# A nanobody against a Bathyarchaeota EVE domain protein

The target is an EVE domain-containing protein from a Candidatus Bathyarchaeota archaeon, and the sequence used may be just one domain of it. The site combines several strands, an adjoining loop and one side of a helix, and is rich in acidic residues.

Target sequence: MTSSSPPKNYVLRIVKEEWCQRVFSTKRYFPGVPRRWNPGDMIFLVHKVGKADSLIGYGVIEEFVEKEELPEDERRVCEEMGWRGVIVFNELYKIDPPVPVKDTILSAVEARGKYLHGYPLTDEQVESILRTVKAKVSLKEAR

Starting nanobody (VHH): DVQLVESGGGLVQPGGSLRLSCAASESTFSLKAMAWYRQGPGEQRELVAVISNRGNTNYADSVKGRFTISRDNAKNMVYLLMSNLRPEDTAVYYCNRVKGEPWGQGTQVTVSS

Predicted starting complex, target first:
Amino acid sequence: MTSSSPPKNYVLRIVKEEWCQRVFSTKRYFPGVPRRWNPGDMIFLVHKVGKADSLIGYGVIEEFVEKEELPEDERRVCEEMGWRGVIVFNELYKIDPPVPVKDTILSAVEARGKYLHGYPLTDEQVESILRTVKAKVSLKEAR
Amino acid sequence: DVQLVESGGGLVQPGGSLRLSCAASESTFSLKAMAWYRQGPGEQRELVAVISNRGNTNYADSVKGRFTISRDNAKNMVYLLMSNLRPEDTAVYYCNRVKGEPWGQGTQVTVSS
Repeated sequence: MTSSSPPKNYVLRIVKEEWCQRVFSTKRYFPGVPRRWNPGDMIFLVHKVGKADSLIGYGVIEEFVEKEELPEDERRVCEEMGWRGVIVFNELYKIDPPVPVKDTILSAVEARGKYLHGYPLTDEQVESILRTVKAKVSLKEAR
Repeated sequence: DVQLVESGGGLVQPGGSLRLSCAASESTFSLKAMAWYRQGPGEQRELVAVISNRGNTNYADSVKGRFTISRDNAKNMVYLLMSNLRPEDTAVYYCNRVKGEPWGQGTQVTVSS
């Protein structure tokens, strides 16, 4: 019955503006939440813009590197920050201007009091969000 | 327009093997994570296997240990080696980038005694 599991896609928050710049310049995100990060899974990135949680990007996972496999300086930062390692993106797109979460199906998640960070998404939900984003803005692929 | 041409399907007995090929018309596909999907009769299209541009792979549980995805970026080709085939593997198989459009015509795989 579980022989055909869909990819597990997620929403991930970015708290600090400097971390937003880092994600797009490096194509790397350091998660603290304990999830499985598989190649091909989709990540939507959310950052608070003004007073509104907004989608600022999305990407396709290339791999996840455990902190123990990172260079010592990065491993130390992960230990200090409670991060488990790094997601490396294959494709990563900026959403510019950012799209408020409330304009997408994710508004229902917030209405039910659910926390967005680490929230799992079905493939159908991913497709819905992508349609909304592509209808509203142009996408820029990160280098 | 991007074109994807799947080939290598056919009729095979249970326990048999097939190698599917996917030719992409655009060289930028070598920079993308590529996937094989399949759609059985009356079913939704499902992800079977993924290969990133760096060679990292992920497989649906139903095919782990039996299917192997690979790629040749110089030729803009993606492959799916299917071994120990079962009747439930019967489907039209498609390749694409992850969550990509448009779709090719696919290649039919039929596993029947």

Residues are numbered sequentially along each chain, without an antibody numbering scheme. All structures and outcomes here come from computation, and none from an assay. Each round edits the template, meaning the best binder design so far, and is compared with it.

## CDR2 and CDR3

Round 1 is S52D+N56D+N58G in CDR2. Binder S52 and N56 hydrogen bond to target E62, while binder N58 rests on target N38 and P39 and bonds to the P39 backbone. The short version: likely much worse binding. No reliable pose emerges. Two carboxylates beside a glutamate could repel it, though the three edits cannot be separated.

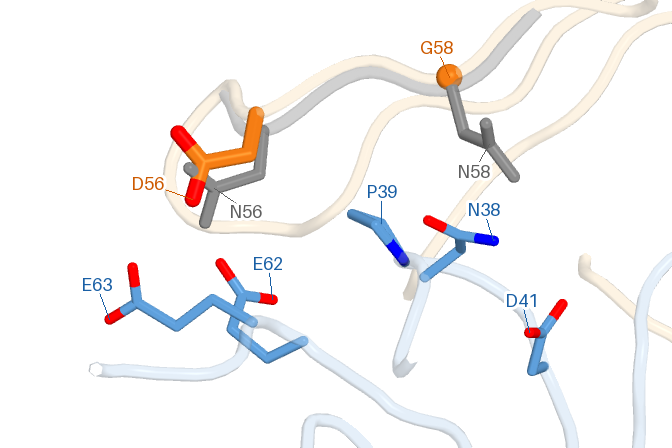
N58G and N56D laid onto the template's pose near target N38, P39 and E62, with old side chains gray, new ones orange and target residues blue. The close-ups each come from a single predicted structure, whose polar contacts are dashed; the discussion ignores those that don't recur across predictions.

Round 2 is S52E+R97G+K99N. Binder S52 bonds to target E62. In CDR3, R97 forms a salt bridge with target E91, and K99 lies on target M42 and pairs with D123 and E127. From what the model says, this set likely diminishes binding sharply. The complex becomes uncertain, plausibly because the binder loses two positive charges and gains a negative one against an acidic surface.

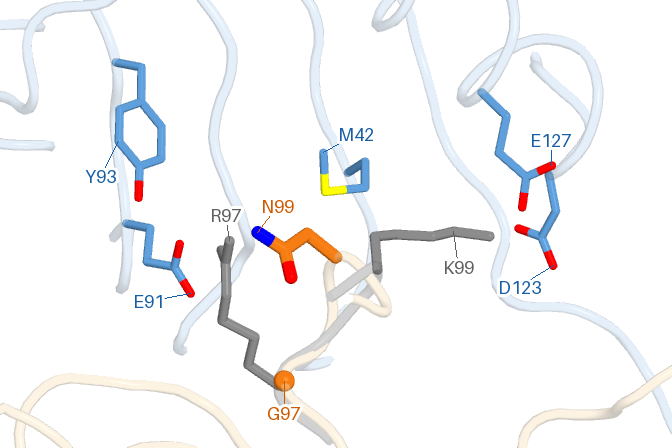
K99N and R97G overlaid on the template's pose, with target M42, E91, D123 and E127.

Round 3 is E101G, at a CDR3 residue with no steady target contact. Placed in the template, it seems highly unfavorable to predicted binding. The model finds no dependable pose, and the contacts do not explain why.

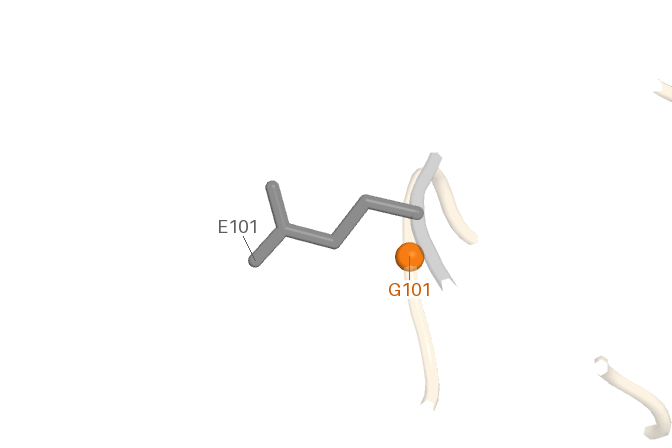
E101G on the template's pose, with no target residue near enough to draw.

Round 4 is N58D+V98T+K99R. Binder N58 holds target N38 and P39, V98 sits against target G40 and V60, and K99 reaches target M42, D123 and E127. The modeled complex suggests that the combination greatly loosens binding. Its placement is unreliable. Each edit looks modest, but together they add an acid, a hydroxyl at a nonpolar contact and a bulkier cation, any of which might be responsible.

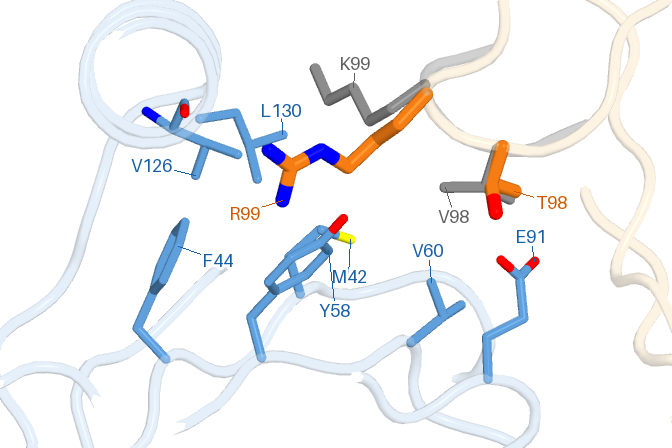
K99R and V98T laid onto the template's pose near target M42, V60, V126 and L130.

Round 5 is V98Q alone, replacing the binder valine that lies on target G40 and V60. The binder bearing it is predicted to stick far worse than the template. It has no convincing pose. Target G40 has no side chain and allows a close approach, which probably suits a compact nonpolar residue better than a long amide.

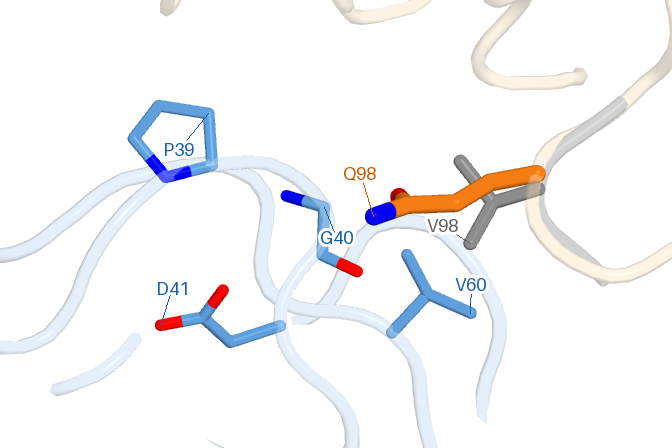
V98Q overlaid on the template's pose beside target G40 and V60.

Round 6 is S52E alone, removing the binder hydroxyl that bonds to target E62. In short, the prediction is much weaker binding. The model cannot place this binder with confidence. Glutamate probably needs more room than serine, and it cannot normally donate the same hydrogen bond. The edit is thus damaging even without its partners from round 2.

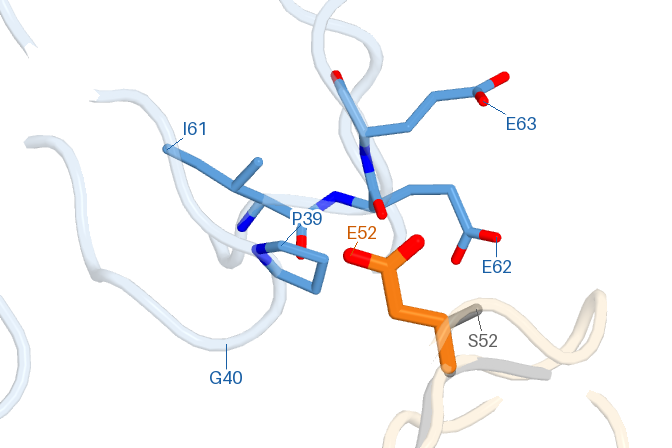
S52E on the template's pose, near target P39, G40 and E62.

Round 7 is N56F+N58D+K99I. Binder N56 touches target P39 and bonds to both the backbone and side chain of E62. Binder N58 holds target N38 and P39, and K99 pairs with target D123 and E127. By the model's account, these edits likely reduce binding severely. No trustworthy pose remains. Giving up several polar interactions at once is a plausible cause, with no single edit isolated.

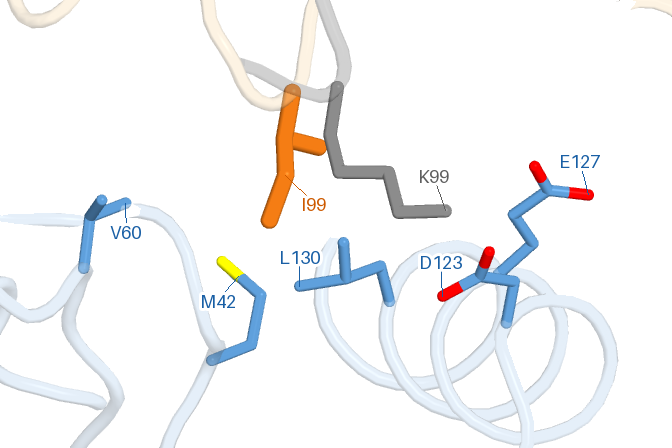
K99I laid onto the template's pose among target M42, D123, E127 and L130.

## CDR3 and CDR1

Round 8 is V98Y, again at the binder's contact with target G40 and V60. In the template, it appears strongly unfavorable to modeled binding. The pose is uncertain. Since an aromatic ring fares badly just as glutamine does, limited space is a reasonable inference.

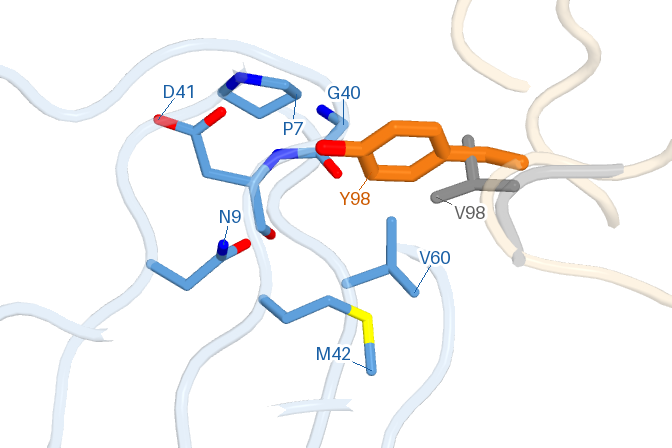
V98Y overlaid on the template's pose near target G40, M42 and V60.

Round 9 is S30R+K99H+E101G. Binder S30, in CDR1, and E101 have no steady target contacts, while K99 lies on target M42 and forms salt bridges with D123 and E127. The modeled complex suggests that this set greatly tightens binding, and it becomes the template.

Binder H99 packs against target M42, V126 and L130, while R30 and G101 make no steady contact. Binder N53 gains a backbone hydrogen bond to target N90 as binder A33 loses one. The histidine ring may fit the helix's nonpolar patch well, and the other two edits make the binder less negative near an acidic site. No edit can take the credit alone. E101G ranks poorly by itself in round 3, so its effect may depend on its companions.

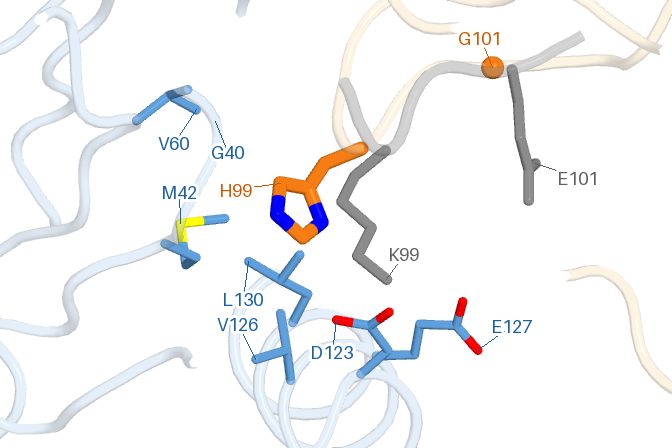
K99H and E101G, with target M42, D123, V126, E127 and L130.

Round 10 is K32G in CDR1, where the binder lysine lies along target E91 and forms a salt bridge with E141. The glycine variant is expected to hold the target far less well than the template. No reliable pose is found. Glycine removes both the packing surface and the charge, and either loss could matter.

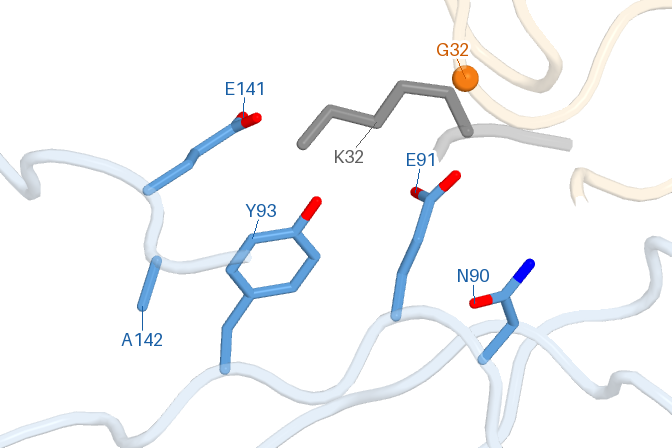
K32G near target N90, E91, Y93 and E141.

Round 11 is L31I+R54K+V98G. The backbone of binder L31 bonds to target N90, R54 rests on target E62 and pairs with E63, and V98 only grazes target G40 in this template. The short version: binding is likely much worse. The complex is poorly defined. Removing the valine side chain may leave a gap, but the two conservative edits could also contribute.

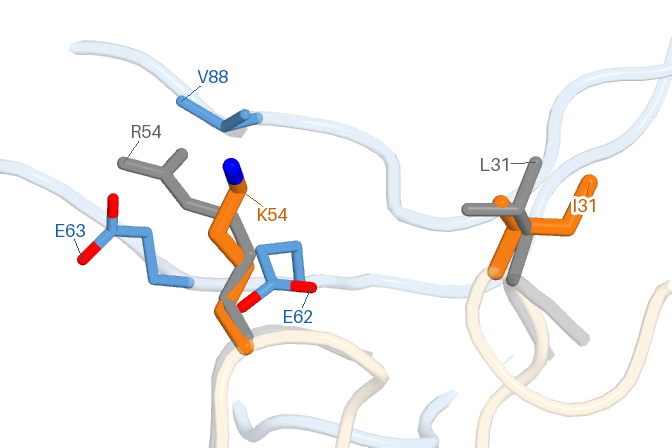
R54K and L31I laid onto the template's pose near target E62, E63 and V88.

## CDR2 and the flank of CDR1

Round 12 is G55P+N56S+T57S. Binder G55 has no steady contact, N56 touches target P39 and bonds twice to E62, and T57 just brushes target P39. From what the model says, this trio likely weakens binding a great deal. It yields no dependable pose. Proline may distort the CDR2 turn, and serine may be too short to reproduce the asparagine's bonds.

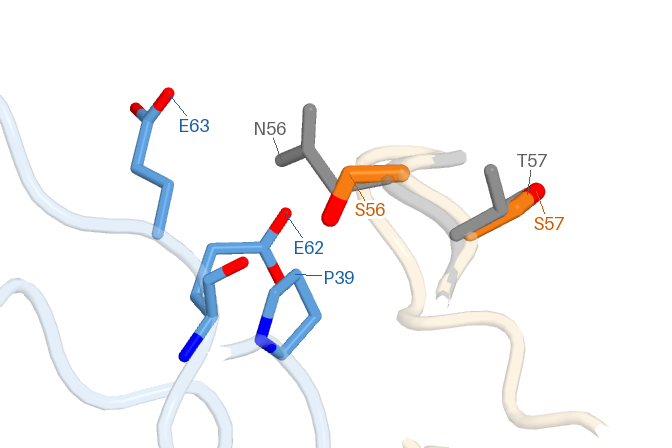
N56S and T57S overlaid on the template's pose, with target P39, E62 and E63.

Round 13 is S52R, at the binder serine that packs against and bonds to target E62. It seems very unfavorable to predicted binding. The model cannot settle on a pose, although arginine's charge complements glutamate. Long side chains of both charges rank poorly here, which suggests that size and hydrogen bond geometry matter more than charge.

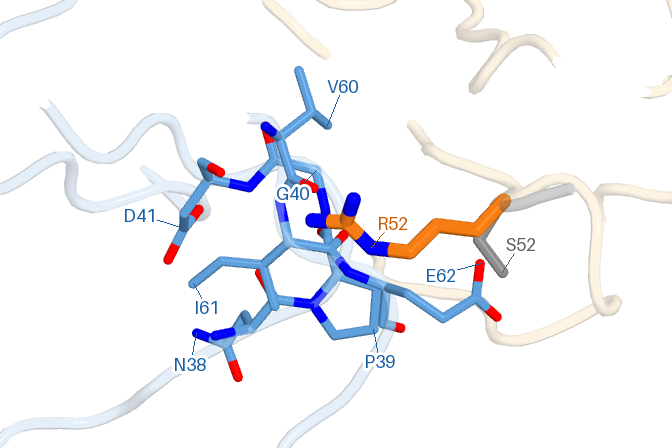
S52R on the template's pose, among target P39, G40, V60 and E62.

Round 14 is K32L, revisiting the binder's contact with target E91 and E141. The model suggests a large loosening of binding relative to the template. Placement is again uncertain. Leucine keeps nonpolar bulk yet fares badly like glycine, so this acidic patch probably favors lysine's charge or reach.

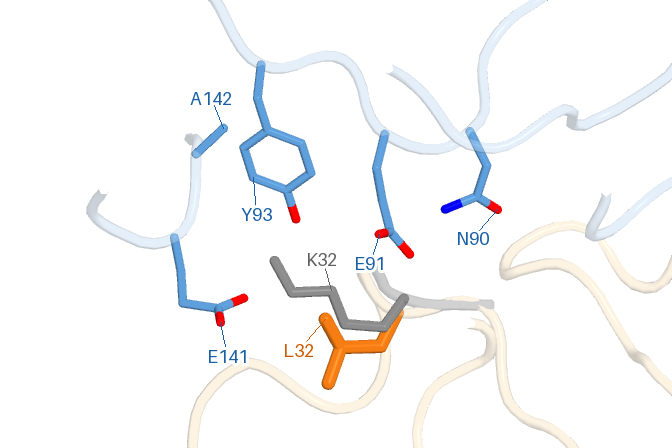
K32L beside target E91, Y93 and E141.

Round 15 is N56D alone, at the binder residue that touches target P39 and bonds to the backbone and side chain of E62. This binder is predicted to stick much less well than the template. It lacks a credible pose. Aspartate has nearly the same shape as asparagine, so the likely cause is the exchange of a hydrogen bond donor for a negative charge beside target E62.

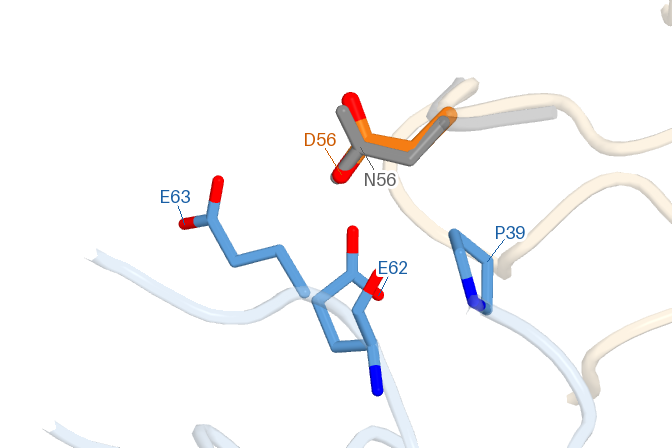
N56D laid onto the template's pose near target P39, E62 and E63.

Round 16 is T28I, at a CDR1 position with no steady target contact. In brief: likely better binding, and the edit is carried into the template. Binder I28 makes no steady contact either, so the contacts leave the gain unexplained.

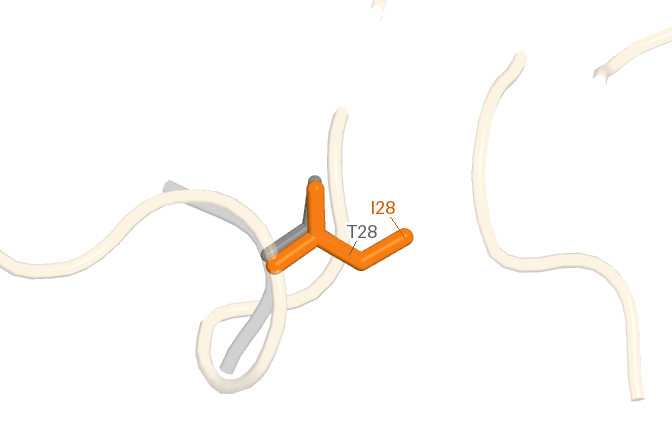
T28I, with no target residue close enough to be shown.

Round 17 is N53D in CDR2, where the binder asparagine makes a backbone hydrogen bond to target N90. According to the model, it likely diminishes binding greatly. Binder D53 only skims target E62 and N90. Binder A33 loses the backbone bond to target E91 that it has in this template, and S52 stops packing on target E62. Binder K32 gains a salt bridge to target E91 and a hydrogen bond to Y93, evidently without compensating. An added acid near target E62 may shift the loops out of position.

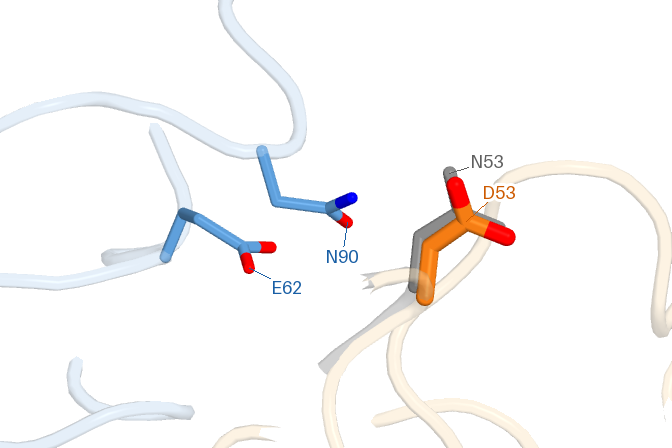
N53D near target E62 and N90.

Round 18 is S52G+N53K+N56F. Binder S52 and N56 both bond to target E62, and N53 has its backbone bond to target N90. The set appears highly unfavorable to computed binding. No reliable pose results. Losing both side chains that bond to target E62 is a plausible reason, though the lysine's part is unknown.

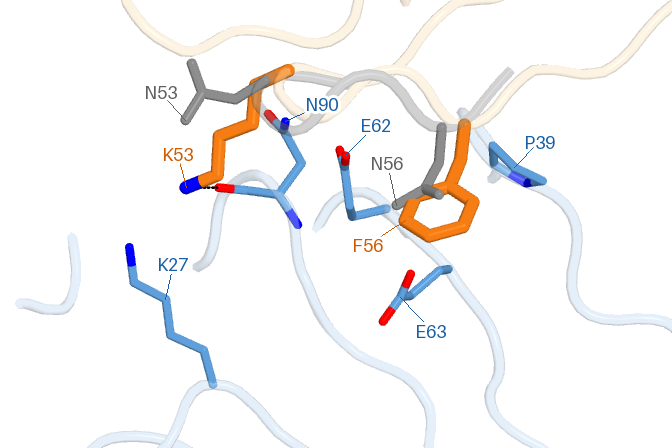
N56F and N53K, with target P39, E62, E63 and N90.

## What the target wants

The best design is the round 16 template, S30R+K99H+E101G+T28I relative to the start. It is predicted to bind far better than the starting nanobody, with a confidently modeled interface.

Final sequence: DVQLVESGGGLVQPGGSLRLSCAASESIFRLKAMAWYRQGPGEQRELVAVISNRGNTNYADSVKGRFTISRDNAKNMVYLLMSNLRPEDTAVYYCNRVHGGPWGQGTQVTVSS

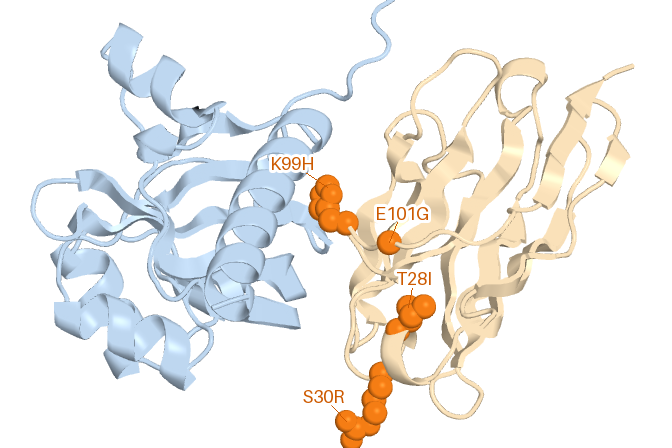
The whole final complex, with the target pale blue, the binder pale orange and side chains that differ from the start as orange spheres.

In CDR2, the predictions favor small, neutral hydrogen bond donors facing target E62: serine at binder 52 and asparagine at 56. Binder N53 makes a backbone bond to target N90, R54 pairs with target E63, and N58 holds target N38 and P39. The last two are never edited alone, so their exact requirements are less certain.

In CDR1, they favor lysine at binder 32 against target E91, flanked by backbone bonds from binder L31 to target N90 and from A33 to target E91. Isoleucine at binder 28 helps for reasons the contacts do not show.

In CDR3, they favor a compact valine at binder 98 over target G40 and V60. In the final model, binder H99 packs on target M42, D123, V126, E127 and L130 and hydrogen bonds to E127, though its predicted benefit is established only together with R30 and G101.

The predictions argue against acids at binder 52, 53 and 56, long side chains at 52 and 98, and glycine or leucine at 32. Even on this acidic site, a positive charge appears useful only where the side chain fits.